The target was the bacterial ribosomal silencing factor RsfS.

Target sequence: MRLDEKLQIIKKIIEDKKGQDIKILDLRELSTVCDVFVICSVDIPLQARAIADEIDYQLSDRGEYPVSVEGYEGSEWLLMDYGDVVVHIFTHSARVFYDLDRLWADAPEFCLV

Starting antibody Fv, numbered sequentially along each chain: VH: QVQLQESGPGLVKPSETLSLTCTVSGFPVGNHDWHWVRQAPGKGLEWLGVIFQSGTTSYNTPFTSRLTISVDTSKNQFSLKLSSVTAADTAVYYCARSLLGAFDHWGQGTLVTVSS VL: EIVLTQSPDFQSVTPKEKVTITCRASQSIDNYLHWYQQKPDQSPKLLIKHATRLESGIPSRFSGSGSGTDFTLTINSLEAEDAATYYCQQSDELPYTFGQGTKLEIK

Computed backbone of the complex, before any changes:
């Protein structure tokens, strides 16, 4: 699956599930581990699970499976690692606490058409 | 493609320790959550416990004092030890992967009989 | 601990009939209920995840419905190979639990 297609699917799922403050960070010049971070905020952990479940459902239909999923069990920080894309789903308080936005402040935002 | 295979002794004496290994192929064992589930002959499925990617474990209440689940990343395996077994522990033992709470891949199962 | 109660315990069915199996949870589990099929001498096989989501490779005659405490597995046109025992399982909280199973036999 192409990177831009995967990102469009993930972004639409997050929007449809009312995820907030979506950032798509281009890491291709800053990291050798992955190409893109997708970061969003949710109100409660159950919303994060709903987003993760739908991402898995739609991507698995296209033969895309996660390398790992962390924090699914009631976490304030849910991470889905697809190798090239890592999806970070935070509660609002966890996003402030872990502060990935500041840690990766030099990363350009990925522009989706 | 994930594949799971249980191995270990099929016969264990009462009061001894039941020890099983699940060999994982297709994925690194350190990237997923792994479970043991058993089924006594003619009975339903019973969840025993999980080891998470973090190395944290959670065991079903009747087994908290007797069960140990562990991971060996160098062999791409995870294991079960159940101490002080009785005839009530006779069952088919399954290893399984969970993804988002569902068991999407299972081993073939191995029968363990507890008998003198 | 969340208790899952399936109904019926067994059912004798005719091919091409519509079959329904229910699972009731002792407390709300939202949609964190999964269905498995187990044929004799085989491992369980995931059919439905998150109450309604058909697993890849499972025939479309299988469907799931419900949320909260009451869930249903439906086989819309039973085939002979669907003779098996069916289990529900919840993942809302640890310990994970299974229903007691529903055995389907062919008349």
């Amino acid at each position: 699956m192409r990177l831009d297609e995967k990102l469009q699917i993930i972004k639409k799922i997050i929007e449809d599930k009312k995820g907030q403050d979506i950032k798509i960070l281009d890491l291709r010049e800053l990291s050798t581990v992955c190409d893109v971070f997708v970061i969003c905020s949710v109100d409660i952990p159950l919303q994060a699970r709903a987003i993760a479940d739908e991402i898995d459902y739609q991507l698995s239909d296209r033969g895309e499976y996660p390398v790992s999923v962390e924090g699914y069990e009631g976490s304030e920080w849910l991470l889905m690692d697809y190798g090239d894309v890592v999806v970070h789903i935070f509660t609002h308080s966890a996003r402030v606490f872990y502060d990935l936005d500041r840690l990766w402040a030099d990363a350009p935002e990925f522009c989706l058409v | 493609q994930v594949q799971l295979q249980e191995s270990g002794p099929g016969l264990v004496k009462p009061s001894e320790t039941l020890s099983l290994t699940c060999t994982v192929s297709g994925f690194p064992v350190g990237n997923h959550d792994w479970h043991w589930v058993r089924q006594a002959p003619g009975k339903g499925l019973e969840w025993l416990g999980v080891i998470f990617q973090s190395g944290t474990t959670s065991y079903n209440t009747p087994f908290t004092s007797r069960l140990t689940i562990s991971v060996d990343t160098s062999k791409n395996q995870f294991s079960l030890k159940l101490s002080s077994v009785t005839a009530a522990d006779t069952a088919v033992y399954y290893c399984a992967r969970s993804l988002l709470g569902a068991f999407d891949h299972w081993g073939q199962g191995t029968l363990v009989t507890v008998s003198s | 601990e969340i208790v899952l109660t399936q109904s019926p315990d067994f059912q004798s069915v005719t091919p091409k009939e519509k079959v329904t199996i229910t699972c009731r949870a002792s407390q709300s589990i939202d949609n964190y209920l999964h269905w498995y099929q187990q044929k004799p001498d085989q491992s369980p096989k995931l059919l439905i995840k998150h109450a309604t989501r058909l697993e890849s490779g499972i025939p479309s005659r299988f469907s799931g419905s419900g949320s909260g405490t009451d869930f249903t597995l439906t086989i819309n046109s039973l085939e002979a190979e669907d003779a098996a025992t069916y289990y529900c399982q919840q993942s809302d909280e640890l310990p994970y639990t299974f229903g007691q199973g529903t055995k389907l036999e062919i008349k």

All structures were generated by a model, and the effects on binding were predicted from them rather than measured.

The first candidate, heavy H32Y + light T52K, had weaker predicted binding than the starting design. Heavy H32, in CDR-H1, had hydrogen-bonded to the backbone of target V67. The tyrosine kept that bond and reached the backbone of target P66, while heavy N31 also bonded to the V67 backbone. Light position 52, in CDR-L2, made no lasting contact as either residue. These contacts did not explain the decline, and the starting design remained the current lead.

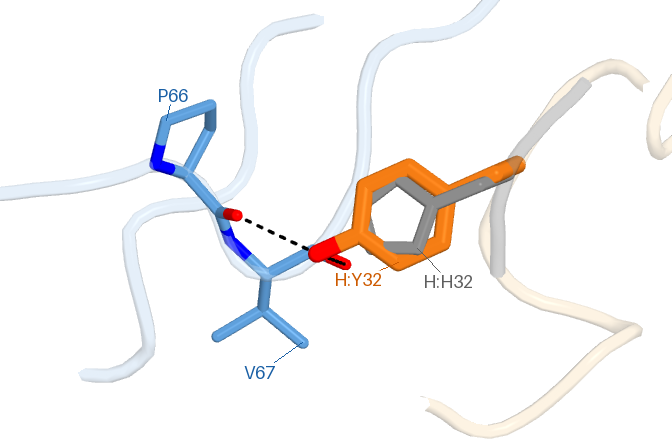
Heavy H32Y beside target P66 and V67, with the old side chain in gray, the new one in orange and target residues in blue. In every panel, a dashed line is a polar contact in that particular model; the text counts only contacts that most of the models share.

With heavy H32M + light L94M, predicted binding grew stronger. The heavy methionine traded the histidine's hydrogen bond for packing against target S68 and V69, while light M94, in CDR-L3, only grazed target E73. Heavy F27 settled against target V67, and heavy N31 gained hydrogen bonds to target V67 and S68, although heavy L100 lost target V69. A better fit of CDR-H1 along this strand seemed the likely cause, but neither substitution was tested alone. Both were carried forward.

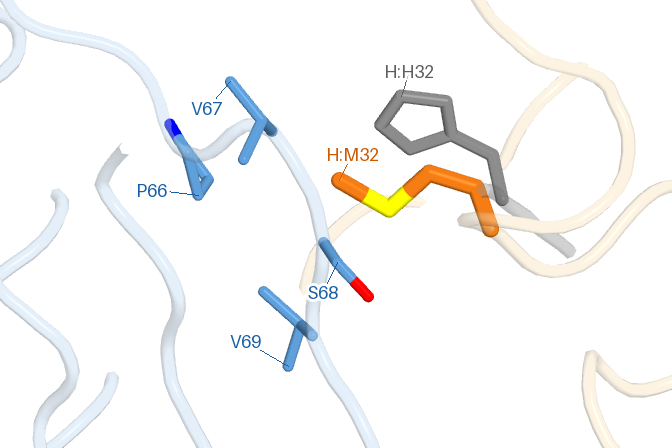
Heavy H32M with target P66, V67, S68 and V69.

Heavy F52Y + heavy L100W made predicted binding far weaker. In the current lead, heavy F52 in CDR-H2 lay against target E73, and heavy L100 in CDR-H3 against target D56 and Y72. The candidate could not be placed reliably on the target, so its contacts were unknown. Tryptophan may have been too bulky for the leucine's site, though the added tyrosine hydroxyl could also have contributed.

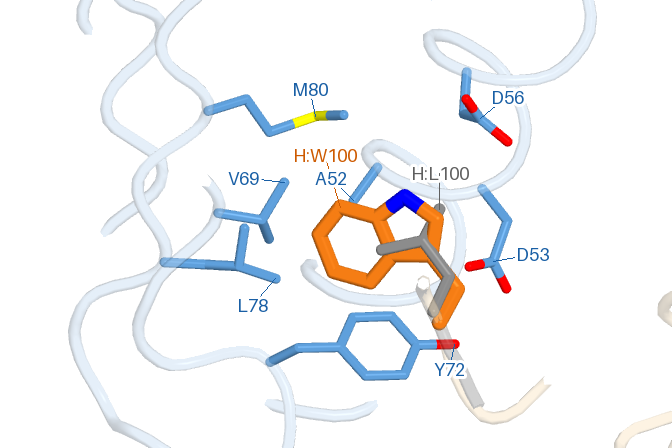
Heavy L100W laid onto the earlier design's pose, among target residues including A52, D56, V69 and Y72.

Light Y96R, in CDR-L3, strengthened predicted binding and joined the current lead. The tyrosine had hydrogen-bonded to target E73, and the arginine formed a salt bridge with the same residue. With no other contact changing, the gain probably came from giving this loop carboxylate a positively charged partner.

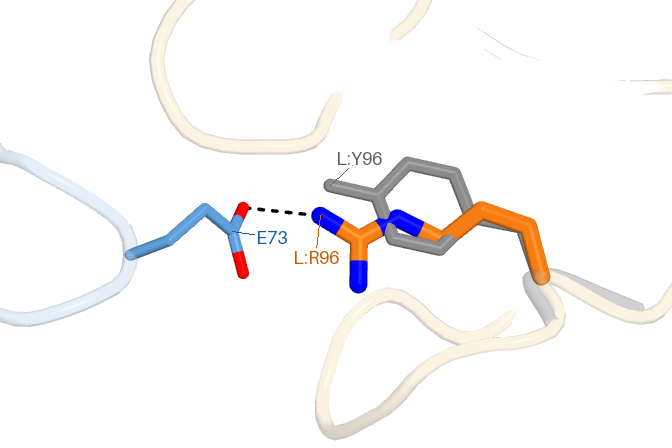
Light Y96R and target E73.

For heavy M32F + light Y32M, predicted binding was much weaker than for the current lead. The phenylalanine still lay against target S68 and added V67. In CDR-L1, light Y32 had covered target L46 and R49, whereas methionine reached only R49. New packing of heavy L99 on target V69 and heavy L100 on target A52 did not compensate. Losing the broad aromatic face against the helix was a plausible cause, but the pair left the responsibility uncertain.

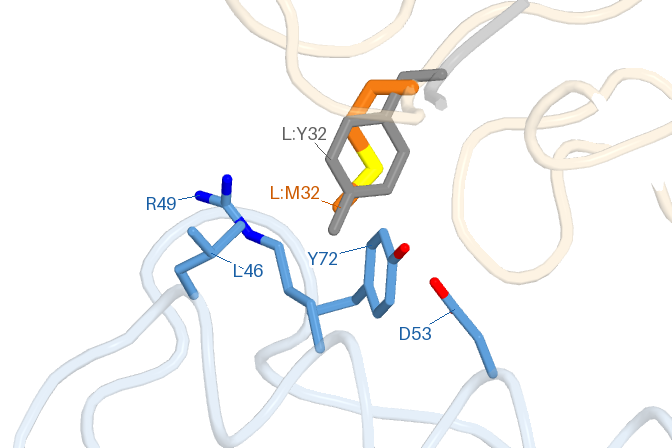
Light Y32M near target L46, R49, D53 and Y72.

Predicted binding weakened with heavy N31R. The asparagine side chain had hydrogen-bonded to the backbone of target V67. Arginine gave that up, kept the packing and main-chain bond to target S68, and formed a salt bridge with target D81; heavy L99 and L100 also gained contact with target V69. The short amide's bond to the strand was perhaps worth more than an ion pair at the end of a long, flexible side chain.

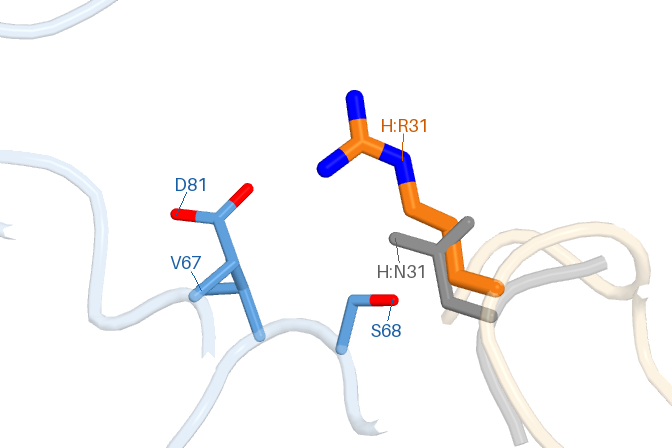
Heavy N31R with target V67, S68 and D81.

The candidate carrying light Y32I + light K49N was predicted to bind far more weakly. Isoleucine lost target L46 and only brushed R49. Light K49, a framework residue, had formed a salt bridge with target D56, and the shorter, neutral asparagine found no stable partner. Light H50 and R53 gained hydrogen bonds to target D53, but these apparently could not replace the combined loss of packing and charge pairing.

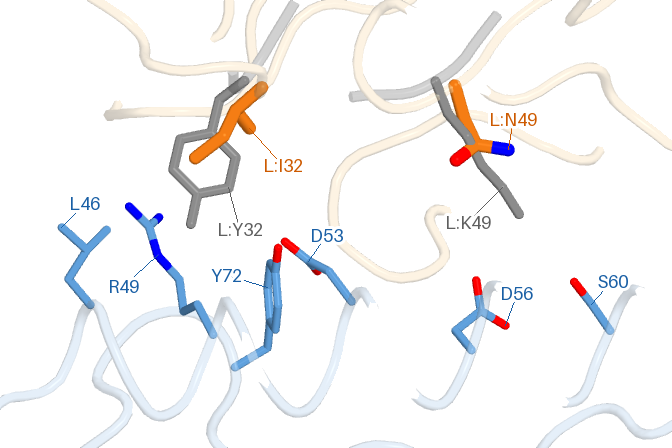
Light Y32I + light K49N with target residues including L46, R49, D53 and D56.

Light K49Y, made alone, gave weaker predicted binding. The salt bridge to target D56 gave way to glancing contacts with target D56, Y57 and S60. Elsewhere, heavy M32 reached target P66 and light Y32 hydrogen-bonded to target D53. The decline despite those additions suggested that the framework lysine's charge mattered in its own right.

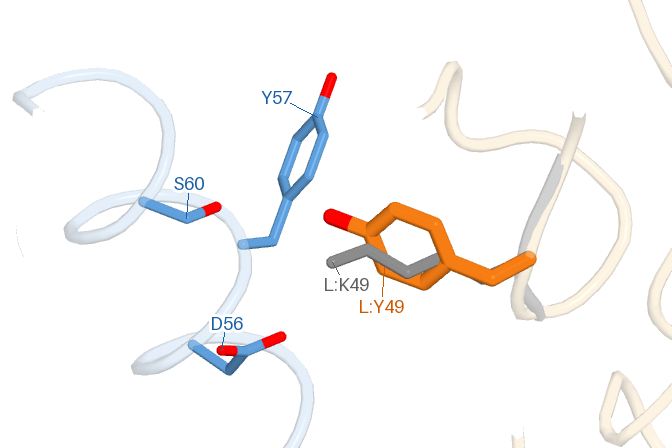
Light K49Y beside target D56, Y57 and S60.

Light R53I, in CDR-L2, left predicted binding far weaker. The arginine had both paired with target E54 and rested against target Y57. Isoleucine preserved the contact with Y57 but could not form the salt bridge, which pointed to charge pairing as the main contribution of this position.

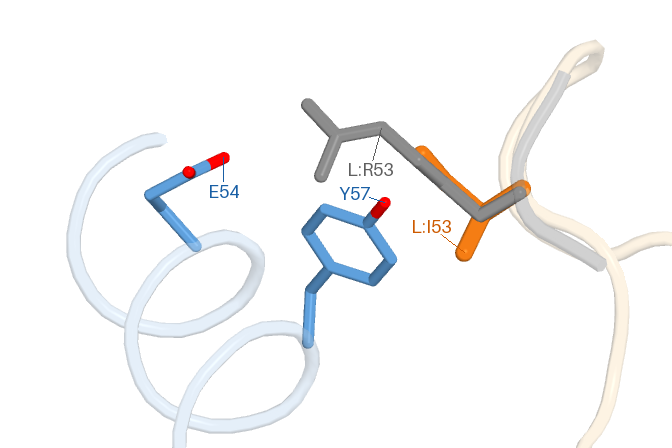
Light R53I with target E54 and Y57.

Combining light D30I + light Y32V in CDR-L1 greatly weakened predicted binding. The isoleucine packed against target L46, which the aspartate had only skimmed, and heavy L100 gained target A52. The valine, however, held neither target L46 nor R49. Methionine, isoleucine and valine at light position 32 had each covered less of the helix than tyrosine, which implicated the missing ring, although each came with a second substitution.

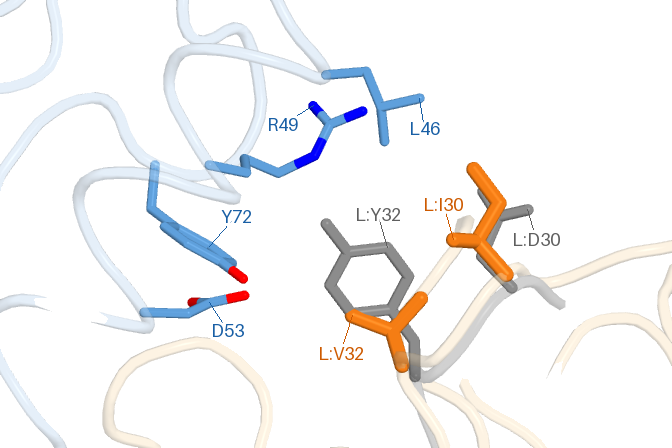
Light D30I + light Y32V near target L46, R49, D53 and Y72.

Heavy N31V + heavy L99E produced much weaker predicted binding, and no dependable model of the complex emerged. Valine could not have made the side-chain hydrogen bond from heavy N31 to the target V67 backbone. Heavy L99, in CDR-H3, had rested on target P66, and a glutamate there might have been repelled by the acidic surface nearby. Either explanation remained conjecture.

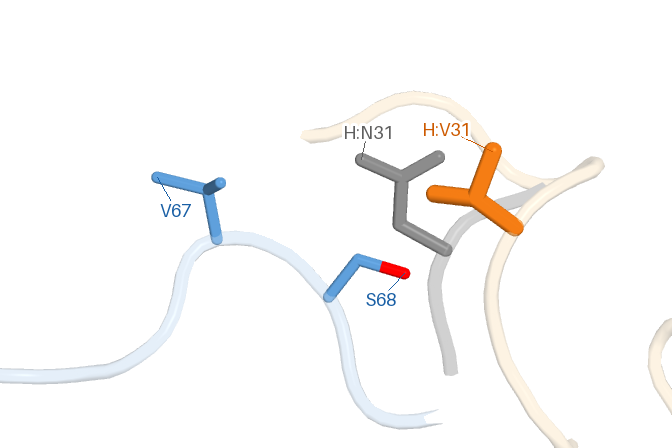
Heavy N31V laid onto the earlier design's pose, beside target V67 and S68.

Heavy F27D + light R53M was also far weaker in predicted binding, with its position on the target uncertain. The substitutions removed the ring that had lain against target V67 and the charge that had paired with target E54. The result agreed with light R53I, but the cost of changing heavy F27 could not be separated out. The current lead still carried only heavy H32M + light L94M + light Y96R.

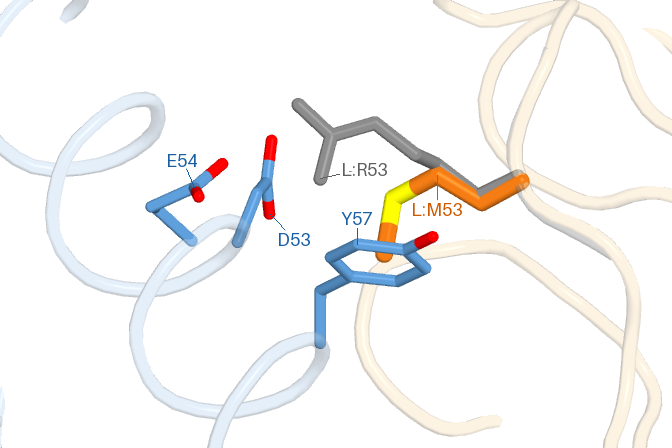
Light R53M laid onto the earlier design's pose, with target D53, E54 and Y57.

Light D92L, in CDR-L3, gave stronger predicted binding and was kept. The aspartate had made no persistent contact. With leucine there, the backbones of light L92 and S91 both hydrogen-bonded to target R49, while heavy L100 gained packing on target A52 and a main-chain bond to target Y72. Since the new bonds came from the backbone, the leucine probably acted indirectly, by changing how the loop sat against the helix.

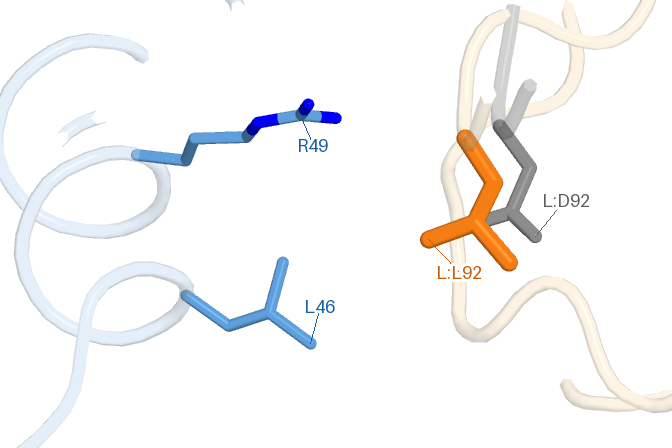
Light D92L near target L46 and R49.

When heavy L99K was added to this lead, predicted binding became weaker. The lysine retained the leucine's packing on target P66 and added a salt bridge to target D56. Heavy N31 gained a bond between its backbone and that of target V69, but heavy M32 lost target S68. Target D56 already had light K49 as a partner, so another positive charge may have added too little to pay for its partial burial.

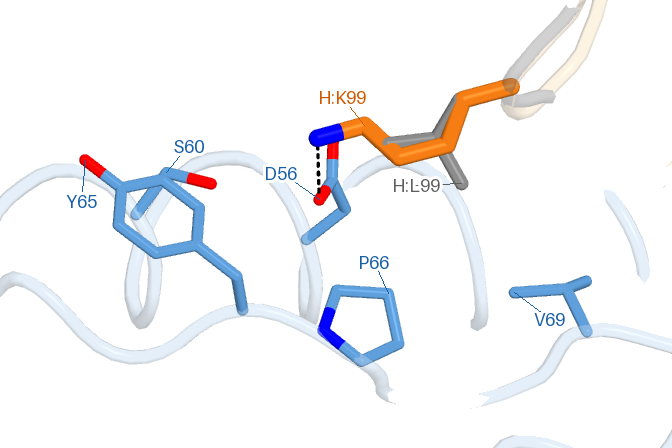
Heavy L99K among target D56, S60, Y65, P66 and V69.

Light L92K weakened predicted binding relative to the current lead. The lysine made only marginal contact with target R49, and the backbone bonds from light positions 91 and 92 disappeared. So did the packing of heavy L100 on target A52 and light M94 on target E73. With both aspartate and lysine trailing leucine, an uncharged, hydrophobic residue appeared to seat this loop better.

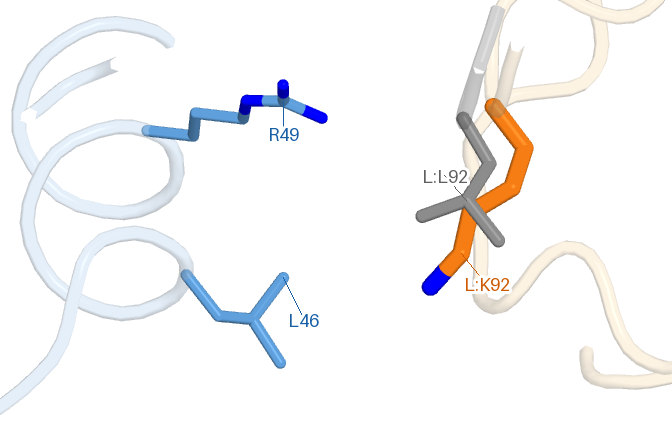
Light L92K near target L46 and R49.

The best design overall carried heavy H32M + light D92L + light L94M + light Y96R. Its predicted binding was far stronger than that of the starting design, and its interface was modelled with confidence.

Final sequence: VH: QVQLQESGPGLVKPSETLSLTCTVSGFPVGNMDWHWVRQAPGKGLEWLGVIFQSGTTSYNTPFTSRLTISVDTSKNQFSLKLSSVTAADTAVYYCARSLLGAFDHWGQGTLVTVSS VL: EIVLTQSPDFQSVTPKEKVTITCRASQSIDNYLHWYQQKPDQSPKLLIKHATRLESGIPSRFSGSGSGTDFTLTINSLEAEDAATYYCQQSLEMPRTFGQGTKLEIK

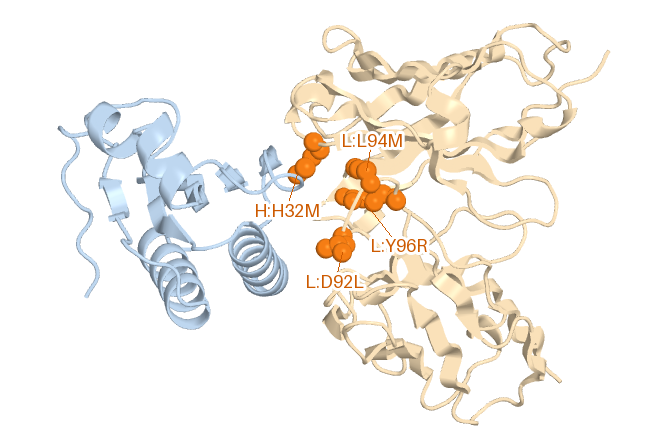
The whole final complex, with the target in pale blue, the binder in pale orange and side chains that differ from the start as orange spheres.

Taken together, the predictions favored a positive partner for each of the main acidic residues at this site: light R53 for target E54, light K49 for target D56 and light R96 for target E73. At target L46 and R49, they favored leucine at light 92, with the CDR-L3 backbone bonding to R49, and probably the aromatic ring of light Y32. Along target P66 to V69, the preferred arrangement combined the short amide of heavy N31 with hydrophobic packing from heavy F27, M32 and L99, while heavy L100 lay against target A52, D56 and Y72. Support for heavy F27, M32 and L100 came only from paired substitutions.

The predictions disfavored removing the salt bridges, placing a charge at light 92 or heavy 99, and exchanging heavy N31 for arginine. Less certainly, they also disfavored aliphatic residues at light 32 and large rings at heavy 32 or 100. Extra contacts, even new salt bridges, often failed to improve predicted binding when they came at the expense of existing ones.